The target is a Secretion system C-terminal sorting domain-containing protein from a candidate division Zixibacteria bacterium.

Target sequence, possibly a single domain of the protein: MDSFLNTLNAQTTISYSLPKASLVTIDIYDLLGRKLETLVESNQEAGCYSVVWDAKDRSSGIYLCRIKAGEMSISRKMVLLK

Starting nanobody, numbered sequentially along the chain: EVQLVESGGGLVRAGGSLRLSCAASLRTPNLRIDIMGWFRQDPGKEREFVAAIDWDRGITSYPDSVKGRFTISKDNARNAVYLQMNNLKPEDTAVYYCAVIVYDRRSRALGYYWGQGTQVTVSS

A model of the two together, with the target as the first chain:
Amino acid sequence: MDSFLNTLNAQTTISYSLPKASLVTIDIYDLLGRKLETLVESNQEAGCYSVVWDAKDRSSGIYLCRIKAGEMSISRKMVLLK
Amino acid sequence: EVQLVESGGGLVRAGGSLRLSCAASLRTPNLRIDIMGWFRQDPGKEREFVAAIDWDRGITSYPDSVKGRFTISKDNARNAVYLQMNNLKPEDTAVYYCAVIVYDRRSRALGYYWGQGTQVTVSS
Repeated sequence: MDSFLNTLNAQTTISYSLPKASLVTIDIYDLLGRKLETLVESNQEAGCYSVVWDAKDRSSGIYLCRIKAGEMSISRKMVLLK
Repeated sequence: EVQLVESGGGLVRAGGSLRLSCAASLRTPNLRIDIMGWFRQDPGKEREFVAAIDWDRGITSYPDSVKGRFTISKDNARNAVYLQMNNLKPEDTAVYYCAVIVYDRRSRALGYYWGQGTQVTVSS
């Protein structure tokens, strides 16, 4: 499972690929580890996906994203610039 | 695993300045630093974010309570961060913790590591 992030105008695009069908959960956390929101929680088939985190109500800063697919989990930092 | 060495705390009068330092030692080649920063905690209160810097781009983040007064910087060669604290207020009194978020290339996950903390006391 590969992922990368792209941020523009308080929106961050989270792109990822699934090698097989999985239950996918994408959560956003602050630097204290508190969950701020869930962007995705659904079963998805193998393929490539993009989801947008609309962070217009969040302060500029550093956030964490966790993408969980079945037994696999990837975490990445996200930088929000306003 | 990761070890953090903090220094620079102490007692200072309101309006004064202090500079905190923290160096990280990474014990395995699978780890790389993603974010380093500082948090603080008063007795009986929740832990508060103070400053962070992302390692790749050097982008800094601060809460409103310290913007304009505190500056975080990094030294890539030493795996170290520094927190310059200016115009200190009694409300800044707390134990300050260095923190590092590392990326583990094998597990493709983030790990959190914390220092033991250093006391900063600002007297009126």

All structures and binding effects described here were predicted by computation, and none was measured in a laboratory.

## Design 1: Y103K

Y103K replaced an aromatic ring in the binder's CDR3 with a flexible, positively charged side chain, and the design scored below its parent, the starting nanobody. Neither molecule could be placed reliably on the target, so there were no trustworthy contacts to explain the difference. Y103 was kept.

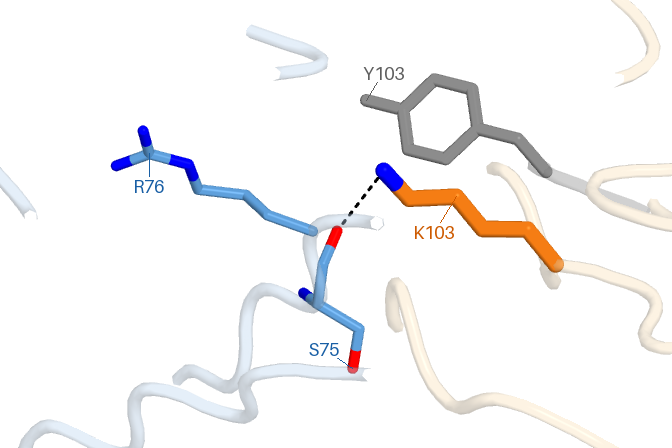
Y103K near target S75 and R76, with the old side chain in gray, the new one in orange and target residues in blue. Each close-up shows one of several predicted models, with close polar atoms joined by dashes; the text goes by what most predictions agree on, which may be fewer bonds.

## Design 2: A109S

With A109S, which added a hydroxyl group in CDR3, predicted affinity increased greatly. The parent had lacked a well-defined binding position, whereas this design had one, with S109 just grazing target strand residues S73 and S75. A small polar side chain may have suited these polar neighbors, but such faint contact did not explain so large a gain. This design became the parent.

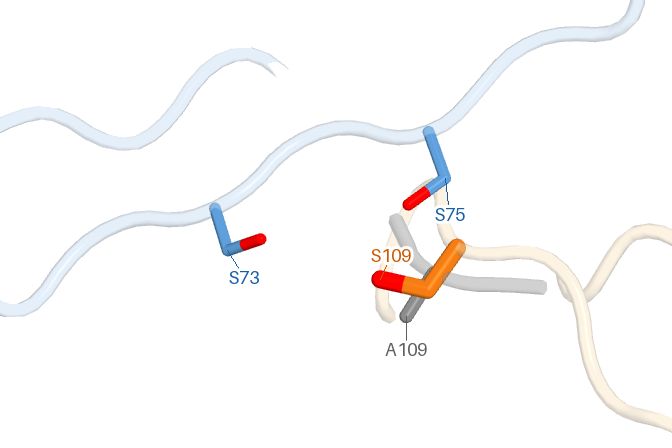
A109S beside target S73 and S75.

## Design 3: R108N

The CDR3 edit R108N left predicted binding about the same. R108 had formed a salt bridge with target D2 and a hydrogen bond to the backbone of target M1. Asparagine gave these up, but still rested against target I74 and kept the backbone-to-backbone hydrogen bond with target S75. The links to the target's N-terminus therefore seemed to bring little net benefit. The edit was not carried forward.

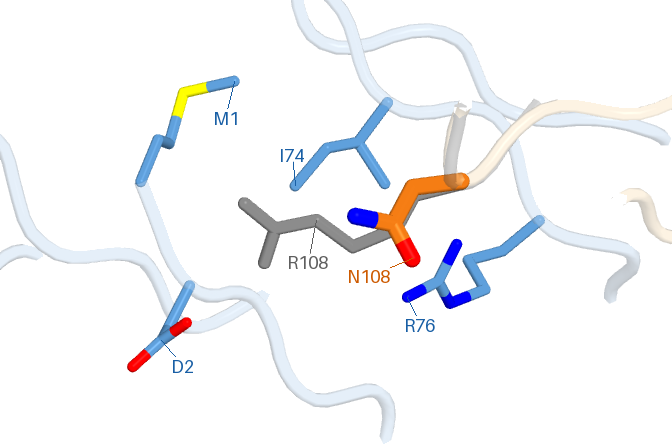
R108N with target M1, D2, I74 and R76.

## Design 4: D56W

D56W, in CDR2, was predicted to impair binding severely. The parent's aspartate had made a salt bridge with target K77, and with tryptophan in its place the binder no longer had a dependable position on the target. Loss of the negative charge, the bulk of the indole ring, or both could have been responsible. D56 stayed.

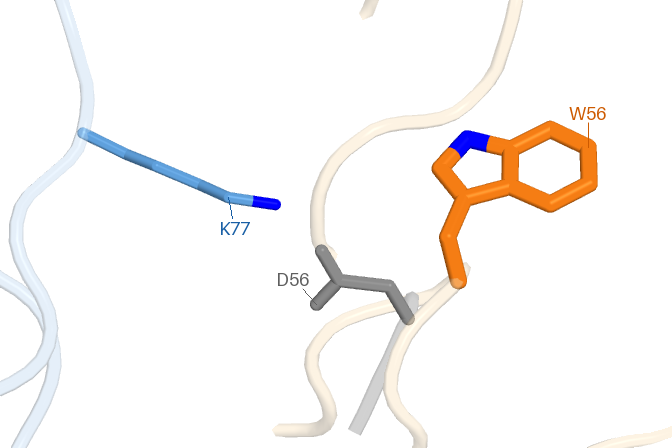
D56W next to target K77.

## Design 5: I35N

The design carrying I35N in CDR1 came out far behind the parent in the prediction. I35 had nestled against target I62 and K77, while the variant yielded no credible complex. Lysine has a long hydrocarbon stem beneath its charged tip, so both target residues could offer nonpolar surface. A polar amide was probably a poor partner for that surface, and the edit was dropped.

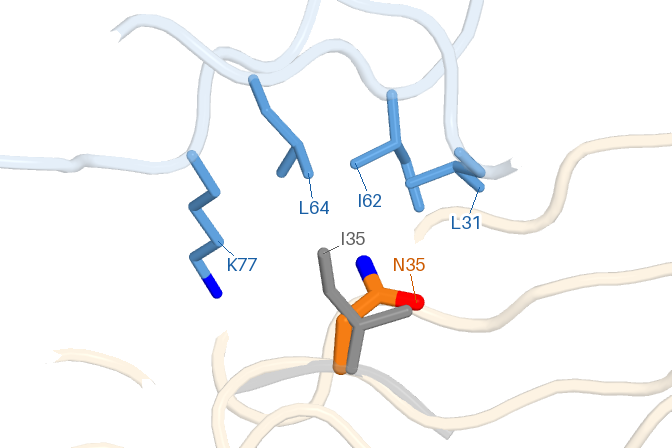
I35N laid onto the parent's pose, with target L31, I62, L64 and K77.

## Design 6: S109R

Predicted affinity decreased sharply with the CDR3 edit S109R. Serine had only brushed target S73 and S75, yet arginine left the whole binding arrangement uncertain. Since alanine had also fared much worse than serine, the position appeared to favor a side chain that was both small and polar. Light contact did not mean freedom to substitute, and S109 was retained.

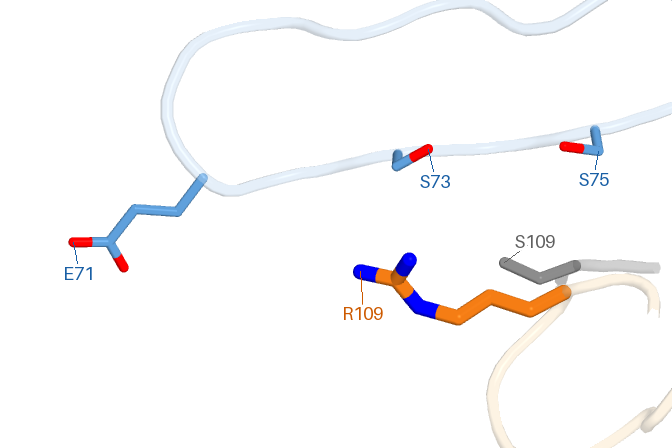
S109R with target E71, S73 and S75.

## Design 7: Y112M

After the CDR3 edit Y112M, the nanobody was predicted to bind more weakly than its parent. Tyrosine had hydrogen-bonded to the backbone of target L31 and leaned on target L64. Methionine, lacking both the hydroxyl and the ring, made only marginal contact with L31.

Other contacts shifted too. Binder D34 gained a salt bridge with target K77 and binder I101 met target L64, while binder R47 lost contact with target L32 and binder D54 with target V79. The gains apparently did not cover the losses, and the parent stood.

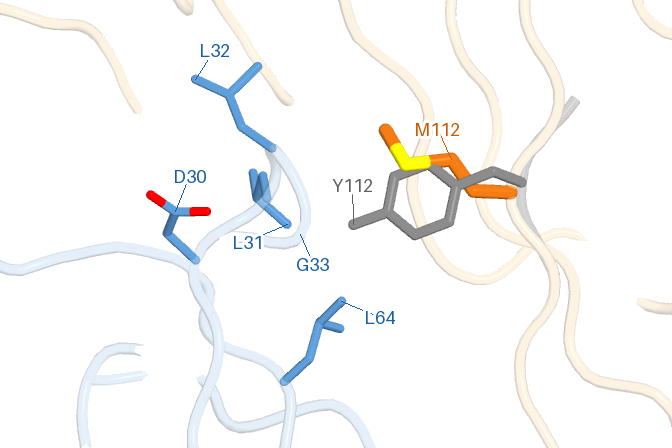
Y112M among target D30, L31, L32, G33 and L64.

## Design 8: R108E

R108E reversed a charge in CDR3 and was predicted to improve binding. Glutamate gave up arginine's links to target M1 and D2, while preserving the contact with target I74 and the backbone pairing with target S75. Its own backbone also formed a new hydrogen bond to target R76.

Asparagine had shed the same links without gaining this bond and had merely matched arginine, which pointed to the backbone interaction as a possible source of the gain. No salt bridge between E108 and R76 was seen. The new parent carried A109S and R108E.

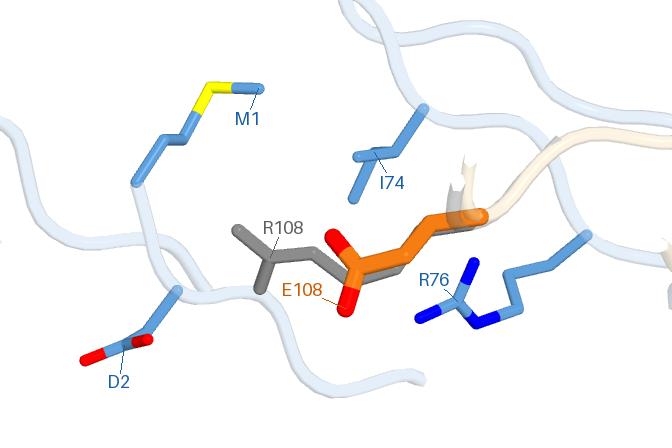
R108E with target M1, D2, I74 and R76.

## Design 9: D56E

D56E lengthened an acidic CDR2 side chain by one methylene group, and the design came out behind in the prediction. Aspartate's salt bridge with target K77 gave way to a glancing contact, although the charge was unchanged. Over in CDR3, the backbone of binder L110 also lost its hydrogen bond to target S75. Either loss could have contributed, and the edit was set aside.

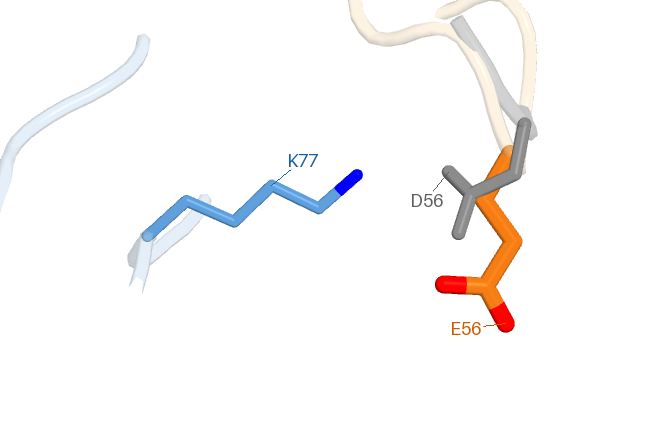
D56E beside target K77.

## Design 10: L110Y

The CDR3 variant L110Y scored far below the parent. Leucine had lain against target L64, S75 and R76, with its backbone hydrogen-bonded to S75. With tyrosine, no reliable complex emerged. The longer, rigid aromatic side chain may have fitted poorly where a branched aliphatic one had sat on the target's strands. Leucine was kept.

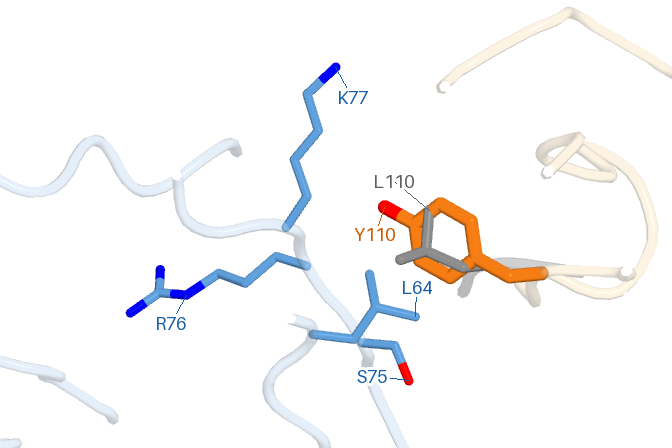
L110Y with target L64, S75, R76 and K77.

## Design 11: L110D

L110D put a short acidic side chain at the same position, and predicted affinity decreased steeply. Where leucine had covered target L64, S75 and R76, aspartate left the binder without a settled placement. The positive charge of nearby R76 did not rescue it, which suggested that this site needed nonpolar contact more than an opposite charge. The parent was unchanged.

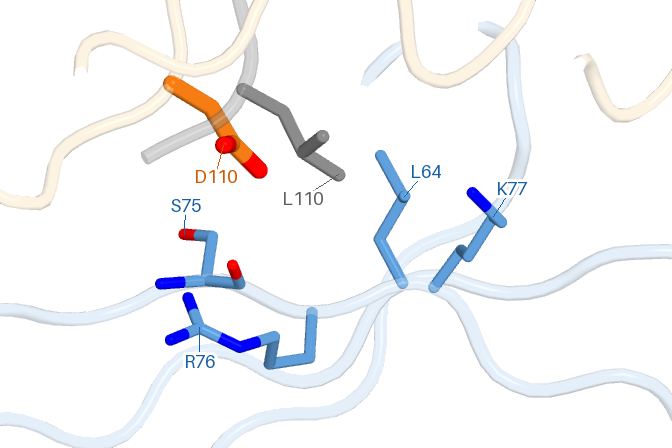
L110D with target L64, S75, R76 and K77.

## Design 12: I59M

I59M exchanged one hydrophobic residue for another in CDR2, and the design was predicted to bind much more weakly. Methionine touched target V79 and L81 just as isoleucine had, so the local contacts did not explain the result. Elsewhere, binder D54 gained contact with target K77, and the backbone hydrogen bond from binder L110 to target S75 disappeared. The stiffer, beta-branched isoleucine may have helped seat the binder as a whole, and it was retained.

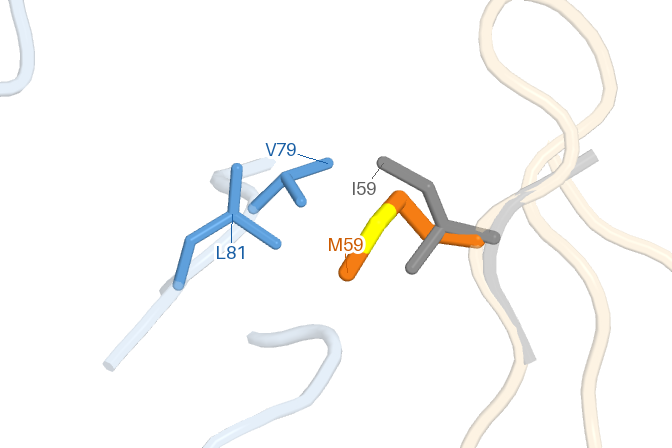
I59M against target V79 and L81.

## Design 13: V102A

Trimming a CDR3 side chain with V102A put the design ahead of its parent in the prediction. Neither valine nor alanine made lasting contact with the target, but binder S61 in CDR2 now met target I62. The benefit was presumably indirect, perhaps arising from a change in how CDR3 settled against the rest of the nanobody. V102A joined A109S and R108E in the new parent.

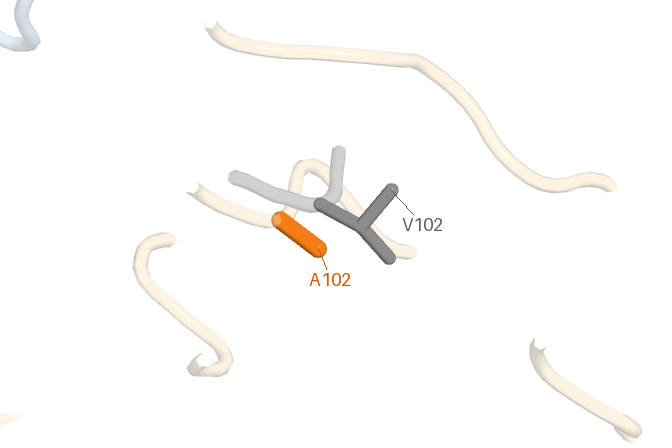
V102A, with no target residue close enough to be drawn.

## Design 14: L110Q

L110Q, in CDR3, was predicted to impair binding greatly. Glutamine preserved the backbone hydrogen bond and close contact with target S75, and even added a side-chain hydrogen bond to it, but lost leucine's contact with target R76. The extra polar bond evidently could not replace that fit. Together with the tyrosine and aspartate results, this suggested that both the shape and the nonpolar character of leucine mattered. L110 stayed.

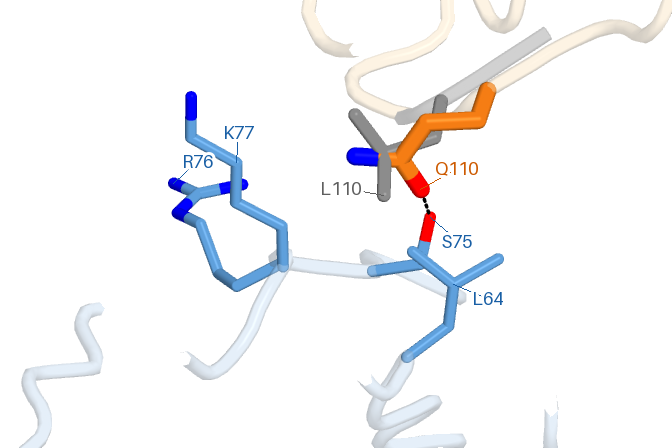
L110Q with target L64, S75, R76 and K77.

## Design 15: D34S

The CDR1 edit D34S scored about level with the parent. Aspartate had rested against target K77 and hydrogen-bonded to it through the binder's backbone. Serine kept the backbone bond and traded the resting contact for a side-chain hydrogen bond. The negative charge thus seemed dispensable here, consistent with D34 forming no salt bridge in this parent. The edit was not adopted.

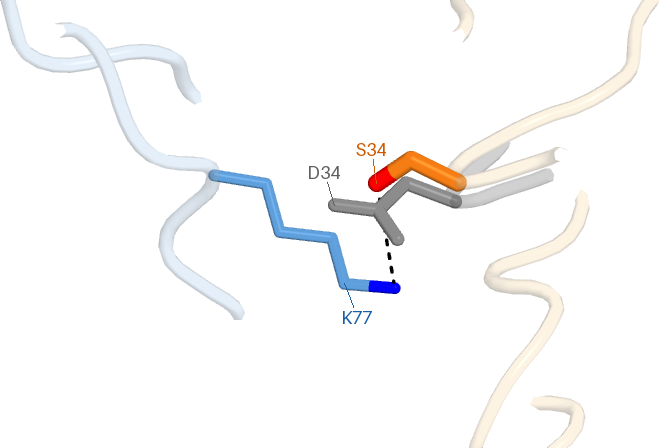
D34S next to target K77.

## Design 16: D56E with A102

D56E was made again in CDR2, now on the parent containing V102A, and predicted affinity was essentially unchanged. As before, the salt bridge with target K77 dwindled to a faint contact, but this time binder L110 kept its backbone hydrogen bond to target S75. The earlier penalty may therefore have owed more to that bond than to the salt bridge. The same edit had different consequences in different parents. With no advantage to glutamate, D56 remained.

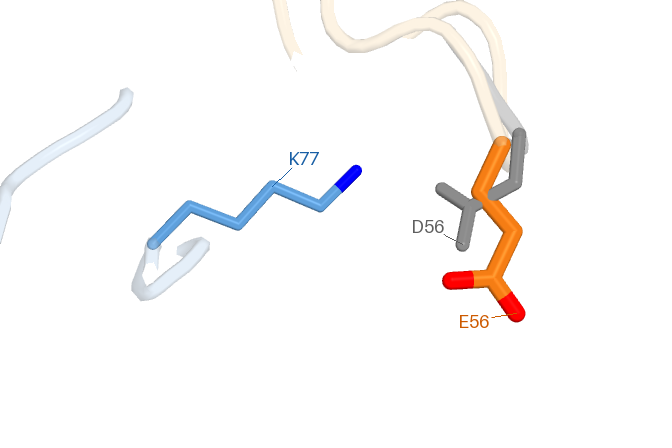
D56E and target K77.

## Design 17: E108G

E108G removed a CDR3 side chain altogether and made no appreciable difference to predicted binding. The contact with target I74 vanished, as did the hydrogen bond from binder Y103 to target R76. Glycine nevertheless kept glutamate's backbone hydrogen bonds with target S75 and R76. This supported the inference that position 108 contributed mainly through its backbone, with little need for a negative charge. The parent kept E108.

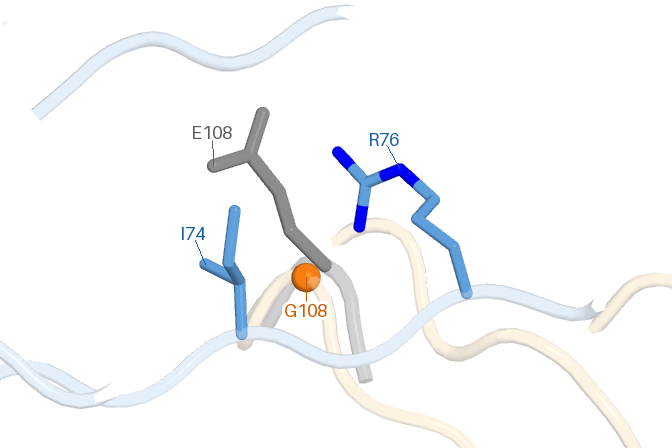
E108G with target I74 and R76.

## Design 18: Y112I

With Y112I in CDR3, the design fell far behind in the prediction. Tyrosine had lain against target L31 and L64 and hydrogen-bonded to the L31 backbone, whereas isoleucine scarcely reached L31. Binder F49 also lost contact with target L32, binder D54 parted from target V79, and binder D56 lost its salt bridge with target K77. As with methionine, hydrophobicity alone seemed unable to replace tyrosine's ring and hydroxyl. The edit was discarded.

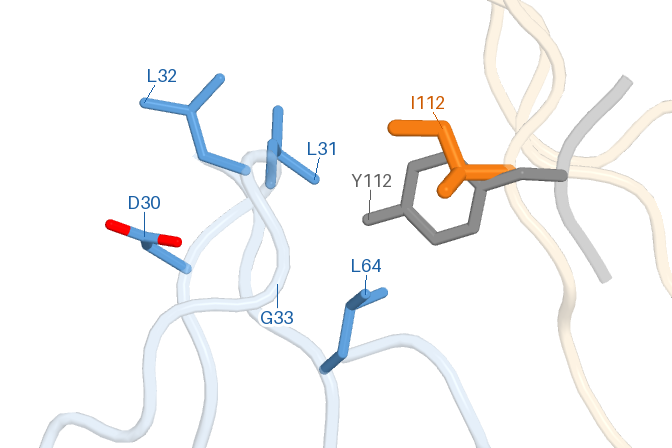
Y112I among target D30, L31, L32, G33 and L64.

## What the target wants from a binder

The best overall was design 13, which combined V102A, R108E and A109S. It was predicted to bind far more tightly than the starting nanobody, through a confidently modelled interface.

Final sequence: EVQLVESGGGLVRAGGSLRLSCAASLRTPNLRIDIMGWFRQDPGKEREFVAAIDWDRGITSYPDSVKGRFTISKDNARNAVYLQMNNLKPEDTAVYYCAVIAYDRRSESLGYYWGQGTQVTVSS

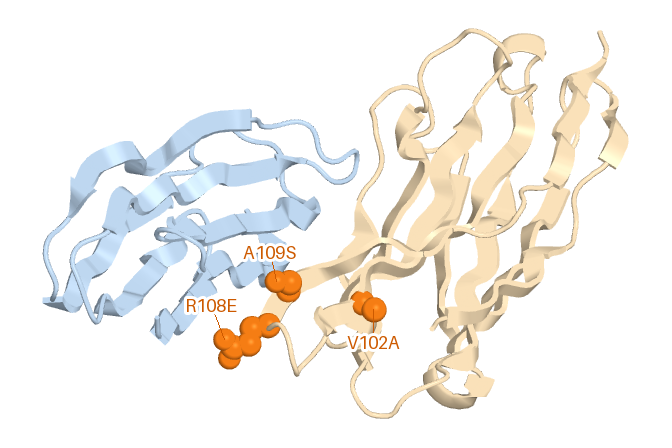
The whole final complex, with the target in pale blue, the binder in pale orange and the side chains changed by V102A, R108E and A109S as orange spheres.

The predictions favored a CDR3 whose backbone hydrogen-bonded to the target strand at S75 and R76, through binder positions 108 and 110. Glutamate and glycine served about equally at 108, while 109 did best with a small polar serine and 110 with nonpolar leucine. Binder Y103 also engaged target R76, and alanine was preferred to valine at 102, away from direct contact.

They also favored well-fitted cover for the target's hydrophobic residues: binder Y112 on L31 and L64, with its hydrogen bond to the L31 backbone, binder I35 on I62, and binder I59 on V79 and L81. The binder's framework residues F39 and F49 covered target L31 and L32, joined by R47 at L32, although none was edited. Target K77 was held by salt bridges from binder D54 and D56 and by the backbone of position 34, where serine did as well as aspartate.

The edits to avoid, according to the predictions, were polar replacements at binder positions 35 and 110, bulky ones at 56, 109 and 110, lysine at 103, and loss of the tyrosine at 112. Even the conservative I59M carried a large predicted penalty, so matching the shape of a side chain appeared to matter as well as matching its chemistry.